The Binder Interface of a CMP/dCMP-Type Deaminase Domain

The surface the binder covered belongs to a CMP/dCMP-type deaminase domain-containing protein. Two features dominate it. One is a strand, Asp149 to Glu156, whose open edge can pair with a strand from a partner. The other is the helix beside it, where Lys137, Ala140, Arg141 and Arg144 offer positive charge around a small apolar patch. Tyr103 and Leu152 add to that patch, and the target's N-terminal segment lies close by.

Target sequence: MEYFRDTESSLSSDWTARFLDIARVVAGWSKDPGHKVGAVLVRPNRTIVSVGYNGFPRGTDDYHQLLNDRDTKLKRTVHAEVNAIITAGEKLDGCTLYVTPLYPCASCAGIIIQSGIRKVVAEMAHDVPDRWAEDFKAAARMFREAGLDVELVRKERV

The binder was a minibinder of 71 residues. Its third strand paired with the target's strand, its long first helix lay against the target's helix, and its first strand met the target's N-terminal segment.

Starting binder sequence: MNRIEFSGAGMRVTIEKHRNEDGDDEENYATMRFRFDKDIDPEDAELADKLLEFFYDNDPEIIDLILNSRQ

Predicted complex (target, then binder):
Amino acid sequence: MEYFRDTESSLSSDWTARFLDIARVVAGWSKDPGHKVGAVLVRPNRTIVSVGYNGFPRGTDDYHQLLNDRDTKLKRTVHAEVNAIITAGEKLDGCTLYVTPLYPCASCAGIIIQSGIRKVVAEMAHDVPDRWAEDFKAAARMFREAGLDVELVRKERV
Amino acid sequence: MNRIEFSGAGMRVTIEKHRNEDGDDEENYATMRFRFDKDIDPEDAELADKLLEFFYDNDPEIIDLILNSRQ
Repeated sequence: MEYFRDTESSLSSDWTARFLDIARVVAGWSKDPGHKVGAVLVRPNRTIVSVGYNGFPRGTDDYHQLLNDRDTKLKRTVHAEVNAIITAGEKLDGCTLYVTPLYPCASCAGIIIQSGIRKVVAEMAHDVPDRWAEDFKAAARMFREAGLDVELVRKERV
Repeated sequence: MNRIEFSGAGMRVTIEKHRNEDGDDEENYATMRFRFDKDIDPEDAELADKLLEFFYDNDPEIIDLILNSRQ
């Protein structure tokens, strides 16, 4: 095993930050009363393929009472990553998926792999319930097995 | 920028700390980038998964402190 340490600081990765900012804006469009998630798909030339946020399927009722019934919400919600992938309508080889503020769950990881995406950038909150942490680890394991390039982004605690 | 590279078990991890040039500490962030070899043997695969959980369970600052304690 090898490890190196560089003590000089460097400036932010401009494009990672920019696309995560866009994903964060898209997340704000979600009606989810819990976690609002946004996803952005980007081509190697840095043009945007699509965006997606978590929510009920288009055309279904999504008023306050339904959104706040946890069982209904969990059964109906389409994840941001899936919405972005479906909306793309094209081959995604070479594309990068940016997602915030949660890491993909295991089922989304499967869909991401099957879509041809080879690079994932996920911004993740510091504190997640243990049950979600196990699901995110399952997703991370799937990405390892499939050989995806994965970048995990965390804001520094203040 | 602090930058740490780790390589082992068919896994390459780059940990980087990024400061926003605007000087707002709330915009500072850290990244961990994972790249994986395909078709590694089962023993390395098992170790890679354990290492992945270690990197996933710890903030980049904690990982830096742990690695730095190898004085």

Both the structures and the effects described here were computed, not measured in a laboratory. Each mutant was made from the best design so far, called the template. A mutant predicted to be better became the new template; any other was set aside.

The first mutant carried glutamate 53 to glutamine. Glu53, on the binder's helix, packed on the target's Lys137 and formed a salt bridge with its Arg141. According to the prediction, the glutamine variant bound the target much worse than the template. Gln53 made no steady contact, the binder shifted, and contacts with the target's N-terminal segment were lost. Glutamine has no charge, so the lost salt bridge was a likely contributor.

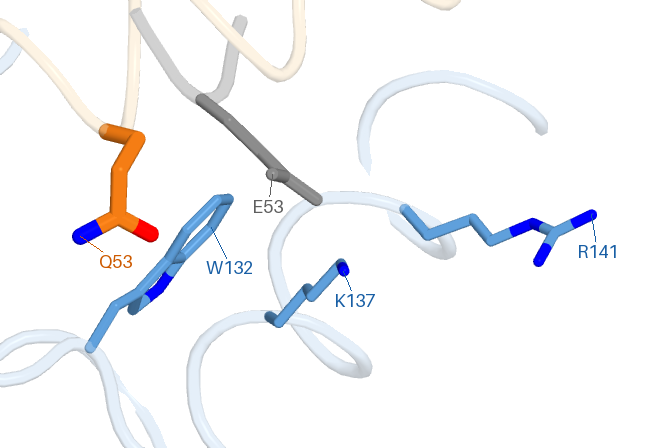
Glutamate 53 to glutamine, near the target's Lys137 and Arg141, with the old side chain gray, the new one orange and the target's residues blue. Dashes in these pictures mark polar contacts in a single prediction; only those that persist from model to model count as bonds in the text.

The next mutant carried serine 7 to asparagine. Ser7, on the first strand, paired through its backbone with the target's Glu2. With asparagine introduced, the complex was predicted to be much weaker. Asn7 had no steady contact, the binder shifted again, and Glu5 of the binder lost its backbone pairing with the target's Phe4. The contacts do not show why this side chain should disturb the strand.

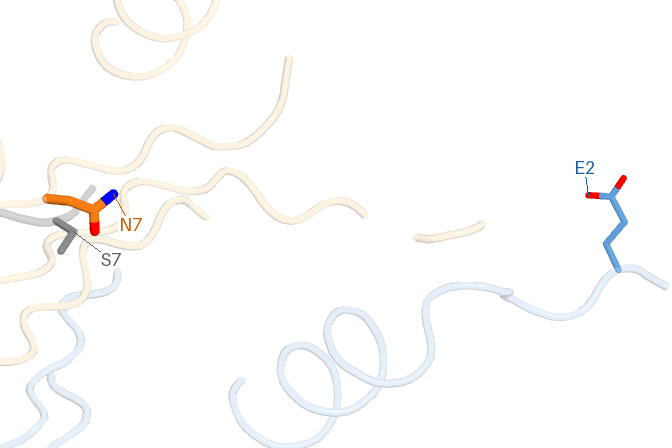
Serine 7 to asparagine, near the target's Glu2.

Two mutations came together in the third mutant: tyrosine 29 to glutamate and glutamate 53 to asparagine. Tyr29, on the third strand, packed on the target's Lys155, while Glu53 held Lys137 and Arg141 as before. Predicted outcome for the pair: a large loss of affinity. The model gave no trustworthy placement, so no new contacts can be read. Asparagine, like glutamine, is uncharged, which may have hurt at position 53, but the two effects cannot be separated.

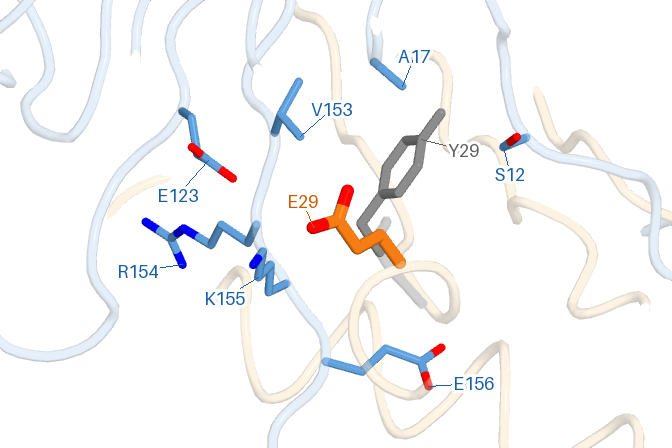
Tyrosine 29 to glutamate, laid onto the earlier design's pose, near the target's Val153, Arg154 and Lys155.

The fourth mutant carried aspartate 49 to tyrosine. Asp49, on the helix, packed on the target's Arg141 and Arg144 and formed a salt bridge with Arg144, though it also sat near the like-charged Glu145. According to the prediction, the tyrosine variant bound the target worse than the template. Tyr49 packed on Ala140 instead, and the binder's third strand paired further along the target. Tyrosine brings no negative charge to the two arginines, a plausible reason for the loss.

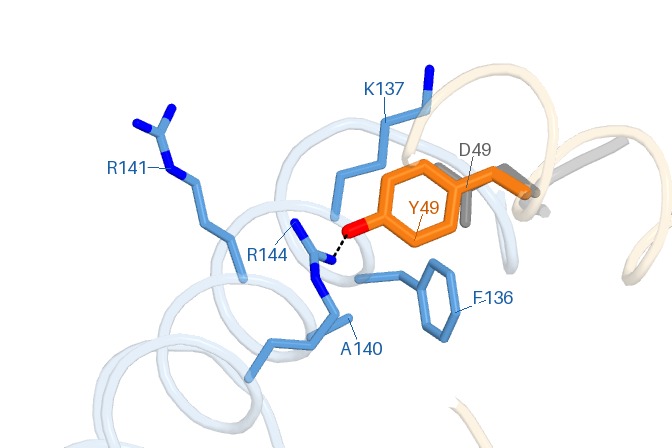
Aspartate 49 to tyrosine, with the old binder laid onto the new pose, near the target's Ala140, Arg141 and Arg144.

Another mutant combined methionine 1 to leucine, arginine 19 to lysine and phenylalanine 34 to leucine. Met1, in the opening loop, paired with and packed on the target's Ser9, also touching Ser10. Arg19, on the second strand, had no steady contact. Phe34, on the third strand, paired with Val150 and packed on it. With all three introduced, the complex was predicted to be much weaker. No dependable pose emerged, and this mutant alone cannot say which mutation was responsible.

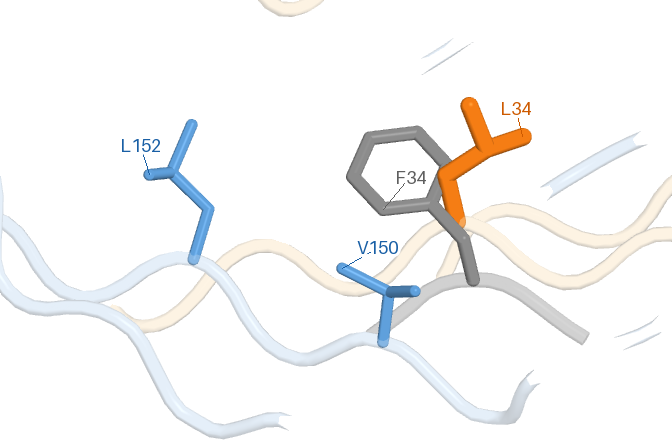
Phenylalanine 34 to leucine, laid onto the earlier design's pose, near the target's Val150 and Leu152.

Position 53 was then changed from glutamate to aspartate. The template's Glu53 still packed on the target's Lys137 and bridged to Arg141. Predicted outcome: a gain of affinity. Asp53 kept both contacts, and the neighboring Leu52 now packed on Arg141, while Met1 lost its packing on Ser9 and Ser10. Aspartate preserves the negative charge, which probably explains why the bridge survived; why the shorter acid did better is less clear. The template now carried Asp53.

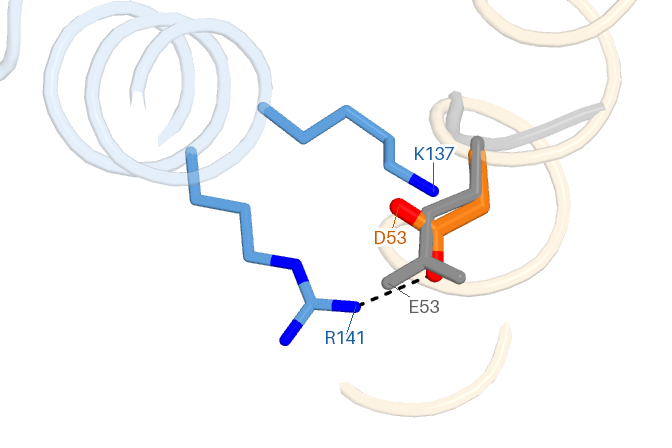
Glutamate 53 to aspartate, near the target's Lys137 and Arg141.

The next mutant carried phenylalanine 34 to leucine alone. Phe34 still paired with the target's Val150 and packed on it. According to the prediction, the leucine variant bound the target much worse than the template. Leu34 paired with and packed on Leu152 instead, and the whole strand moved two residues along its partner: Ala30 now paired with Glu156 and Met32 with Arg154. Leucine is smaller and lacks the aromatic ring, so it may have anchored the strand less firmly.

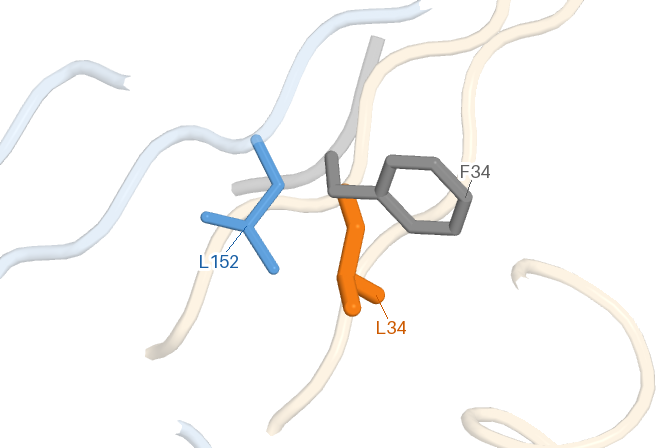
Phenylalanine 34 to leucine, with the old binder laid onto the new pose, near the target's Leu152.

Next came tyrosine 56 to phenylalanine, on the helix. Tyr56 made a hydrogen bond to the target's Tyr103 and packed on Tyr103, Lys137, Ala140 and Leu152; its backbone also bonded to Arg154. With phenylalanine introduced, the complex was predicted to be about as strong as before. Phe56 still packed on Tyr103, Lys137 and Ala140, without the hydrogen bonds. The aromatic ring, common to both residues, probably mattered more than the hydroxyl. The template kept Tyr56.

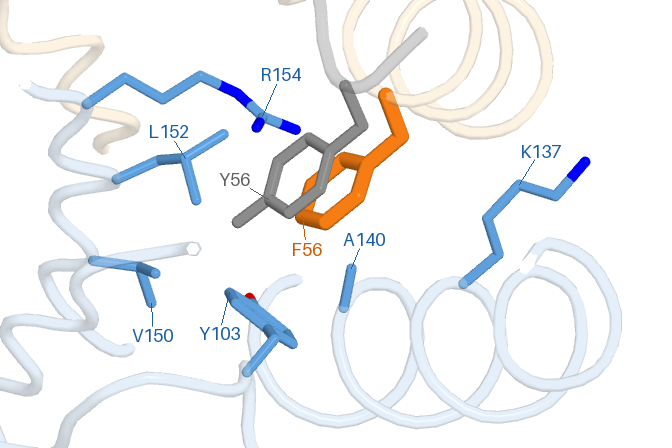
Tyrosine 56 to phenylalanine, near the target's Tyr103, Lys137, Ala140 and Leu152.

A double mutant carried glutamate 5 to glutamine and lysine 38 to leucine. Glu5, on the first strand, paired with the target's Phe4 and packed on it. Lys38, in a loop, packed on Ala146 and Gly147 but sat near the like-charged Arg118. Predicted outcome: a large loss of affinity. The prediction did not settle on a reliable pose, so neither the new contacts nor the separate effects are known.

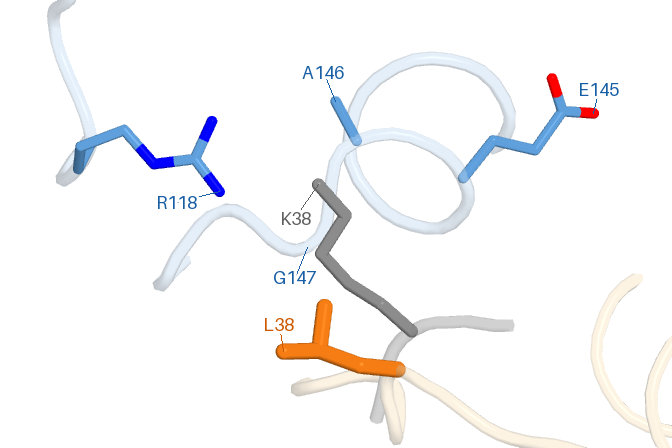
Lysine 38 to leucine, laid onto the earlier design's pose, near the target's Arg118, Ala146 and Gly147.

Asparagine 68 to arginine was tried next, near the end of the helix. Asn68 formed hydrogen bonds to the target's Tyr3 and Arg5. According to the prediction, the arginine variant bound the target about as well as the template. Arg68 had no steady contact. Elsewhere His18 gained a hydrogen bond to Ser13, and Arg35 lost its salt bridge with Asp149. Arginine shares the positive charge of Arg5, which may be why it found no partner there. Asn68 stayed in the template.

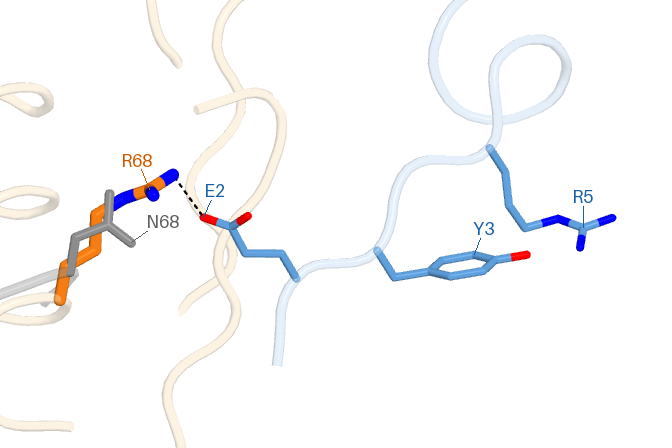
Asparagine 68 to arginine, near the target's Tyr3 and Arg5.

The following mutant carried phenylalanine 6 to valine and alanine 45 to isoleucine. Phe6, on the first strand, packed on the target's Met1; Ala45, on the helix, only grazed Arg144. With both introduced, the complex was predicted to be much weaker. Yet Val6 still packed on Met1, and Ile45 still made only slight contact with Arg144. The contacts do not explain so large a loss, and the two mutations were not separated.

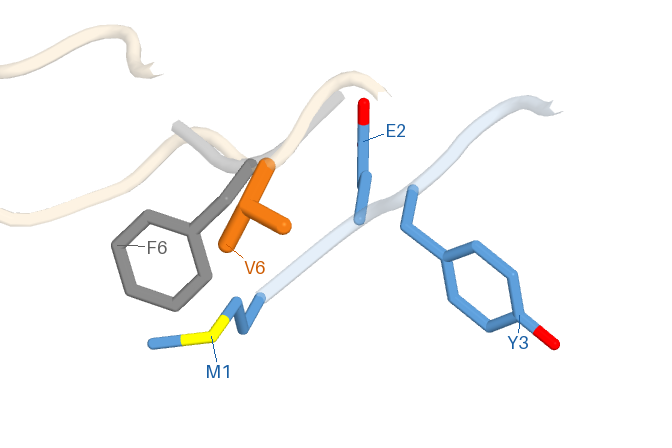
Phenylalanine 6 to valine, near the target's Met1, Glu2 and Tyr3.

Tyrosine 29 to isoleucine came next, as a single mutation. In the current template, the side chain of Tyr29 made a hydrogen bond to the backbone of the target's Ser13, and the residue packed on Val153. Predicted outcome: a loss of affinity. Ile29 made only faint contact with Val153 and Arg154. Isoleucine has neither the hydroxyl nor the aromatic ring, so it could not replace what tyrosine supplied.

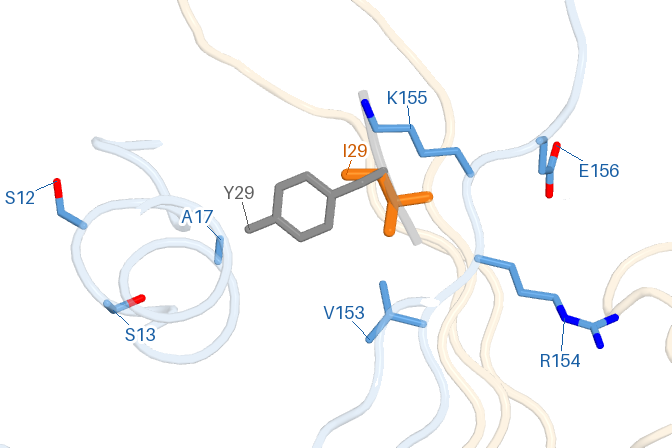
Tyrosine 29 to isoleucine, near the target's Ser13, Val153 and Arg154.

A triple mutant combined methionine 32 to isoleucine, tyrosine 56 to phenylalanine and aspartate 59 to glutamine. Met32, on the third strand, paired with the target's Leu152. Tyr56 made the contacts already described, and Asp59, on the helix, bridged to Arg154 and Arg157. According to the prediction, this variant bound the target about as well as the template. Ile32 kept its pairing, Phe56 kept its ring against Tyr103, Lys137 and Ala140, and Gln59 packed on Leu152 and bonded to Arg154. Being polar, glutamine may have made up in part for the lost charge. None of the three was carried forward.

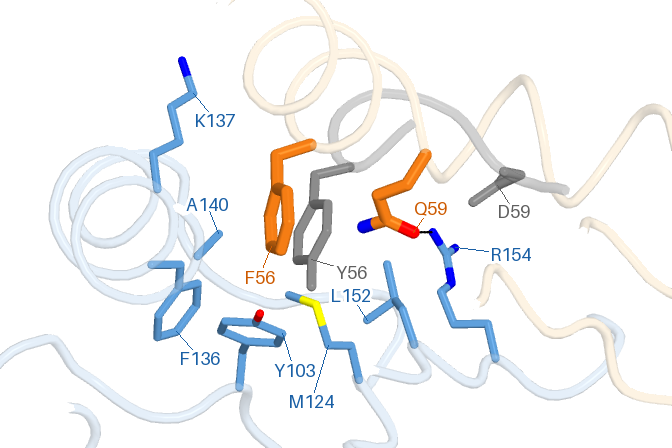
Tyrosine 56 to phenylalanine and aspartate 59 to glutamine, near the target's Tyr103, Lys137, Leu152 and Arg154.

Another pair was tyrosine 29 to aspartate with leucine 52 to asparagine. Tyr29 bonded to the backbone of the target's Ser13 and packed on Val153, while Leu52, on the helix, packed on Ala140 and Arg141. With both introduced, the complex was predicted to be much weaker. The model could not place the mutant with confidence. Both replacements are smaller and polar, which may suit these packed positions poorly, though their shares are unknown.

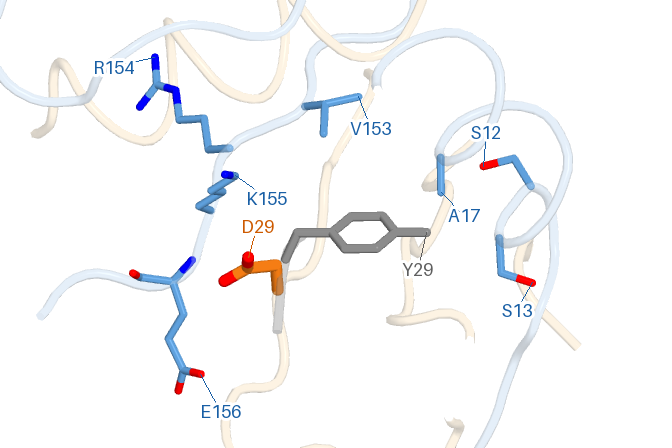
Tyrosine 29 to aspartate, laid onto the earlier design's pose, near the target's Ser13, Ala17 and Val153.

Two third-strand mutations followed together: methionine 32 to serine and phenylalanine 34 to leucine. Met32 paired with the target's Leu152, and Phe34 paired with and packed on Val150. Predicted outcome: a large loss of affinity. No credible pose was available. Leucine at 34 had already been predicted to cause a large loss alone, so it probably contributed; what serine added cannot be told.

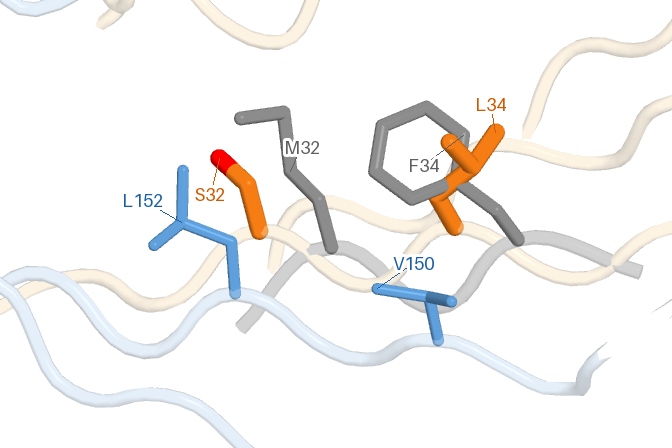
Phenylalanine 34 to leucine and methionine 32 to serine, near the target's Val150 and Leu152.

The next mutant carried serine 7 to tyrosine and phenylalanine 34 to tyrosine. Ser7 paired with the target's Glu2, and Phe34 with Val150, on which it also packed. According to the prediction, the double variant bound the target much worse than the template. Tyr34 kept both contacts with Val150, whereas Tyr7 had no steady contact. Arg35 also lost its salt bridge with Asp149. The loss of pairing at position 7 may have contributed, but tyrosine at 34 was not tested alone.

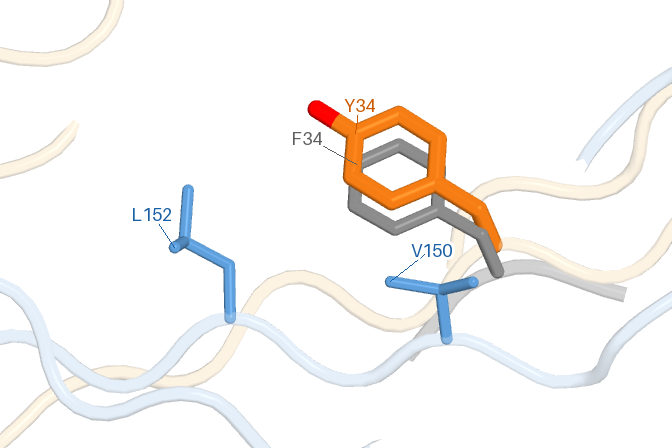
Phenylalanine 34 to tyrosine, near the target's Val150 and Leu152.

Aspartate 49 to valine was then joined with leucine 52 to methionine. Asp49 bridged to the target's Arg144 and packed on Arg141 and Arg144; Leu52 packed on Ala140 and Arg141. With both introduced, the complex was predicted to be much weaker. Again no firm pose resulted. Valine, like the tyrosine tried earlier at 49, cannot offer the arginines a negative charge, which may account for part of the loss. The effect of methionine remains unknown.

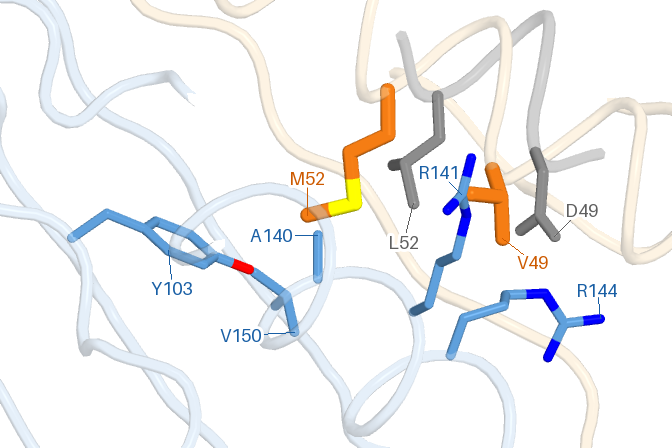
Leucine 52 to methionine and aspartate 49 to valine, near the target's Ala140, Arg141 and Arg144.

A triple mutant carried glutamate 16 to glutamine, tyrosine 56 to phenylalanine and isoleucine 63 to leucine. Glu16, on the second strand, had a hydrogen bond to the target's Ser9; Tyr56 sat in its aromatic contacts; Ile63, on the helix, touched nothing steadily. Predicted outcome: a gain of affinity. Gln16 lost its contact, Phe56 packed on Tyr103, Lys137, Ala140 and Leu152, and Leu63 now packed on Arg154. Asp22 of the binder also gained a salt bridge with Arg18. Phenylalanine at 56 had made no difference alone, so the gain may have needed the other mutations. All three entered the template.

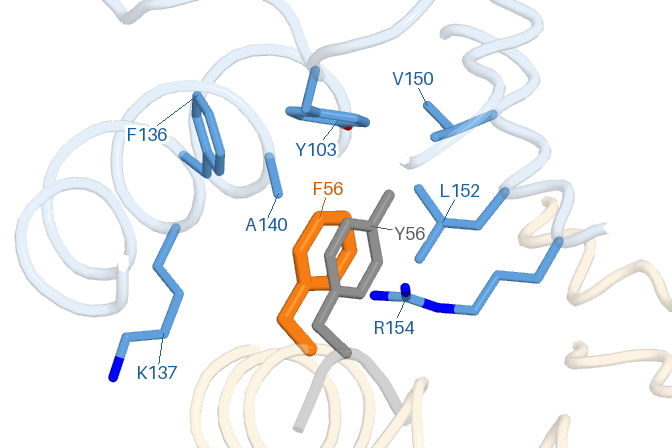
Tyrosine 56 to phenylalanine, near the target's Tyr103, Lys137, Ala140 and Leu152.

The last mutant carried aspartate 59 to glutamine and proline 60 to alanine, neighbors on the helix. Asp59 packed on the target's Leu152 and bridged to Arg154, on which Pro60 packed. According to the prediction, this variant bound the target better than the template. Gln59 still packed on Leu152, and Ala60 hardly met Arg154. Asp64 now formed a salt bridge with Arg154, and Leu67 packed on it. The negative charge of Asp64 probably compensated for the one lost at 59. Both mutations were kept, though their separate effects are unknown.

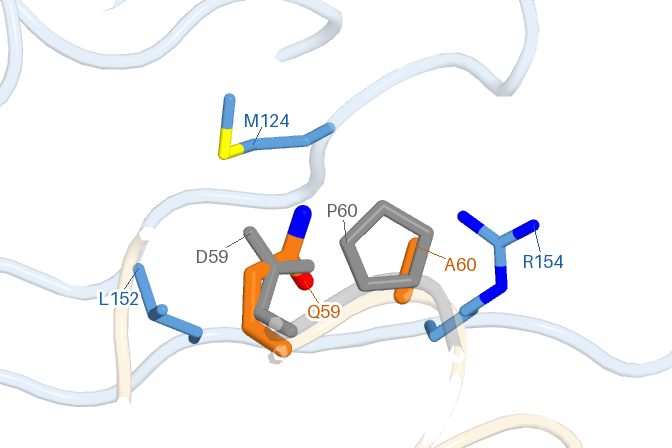
Aspartate 59 to glutamine and proline 60 to alanine, near the target's Leu152 and Arg154.

This last mutant was the best design overall, predicted to bind far better than the starting one. It carried six mutations: Gln16, Asp53, Phe56, Gln59, Ala60 and Leu63.

Final binder sequence: MNRIEFSGAGMRVTIQKHRNEDGDDEENYATMRFRFDKDIDPEDAELADKLLDFFFDNQAEILDLILNSRQ

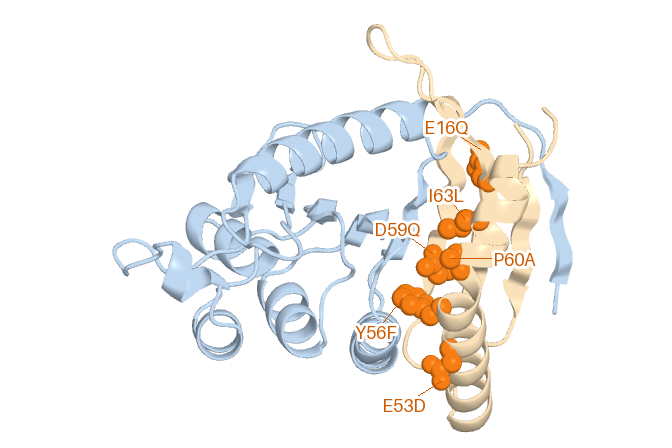
The whole final complex, with the target pale blue, the binder pale orange and the side chains that differ from the start shown as orange spheres.

What does this target want from a binder? The predictions favor a strand that pairs with the target's Val150 to Glu156, anchored by phenylalanine at 34. Leucine there was costly even alone, and tyrosine kept the contacts but appeared only in a failed pair. At 29 they favor tyrosine, which reaches Ser13 and Val153; isoleucine was worse alone, and acids there appeared only in failed pairs.

Facing the target's Lys137, Arg141 and Arg144, the helix needs negative charge. Aspartate is favored at 53, where glutamine failed alone, and at 49, where tyrosine was worse and valine failed in a pair. Between these charges, position 56 needs an aromatic ring, with or without a hydroxyl, against Tyr103 and Ala140. Leucine at 52 packs on Ala140, and its replacements were seen only in failed pairs. Near Arg154, an acid at 64 with leucines at 63 and 67 seems to serve well, and 59 need not be charged.

The changes to avoid are uncharged residues at 53 or 49, loss of the ring at 34 or 29, and, on the first strand, asparagine at 7. The losses in the pairs at 5 and 38, and at 6 and 45, advise caution without showing which residue matters.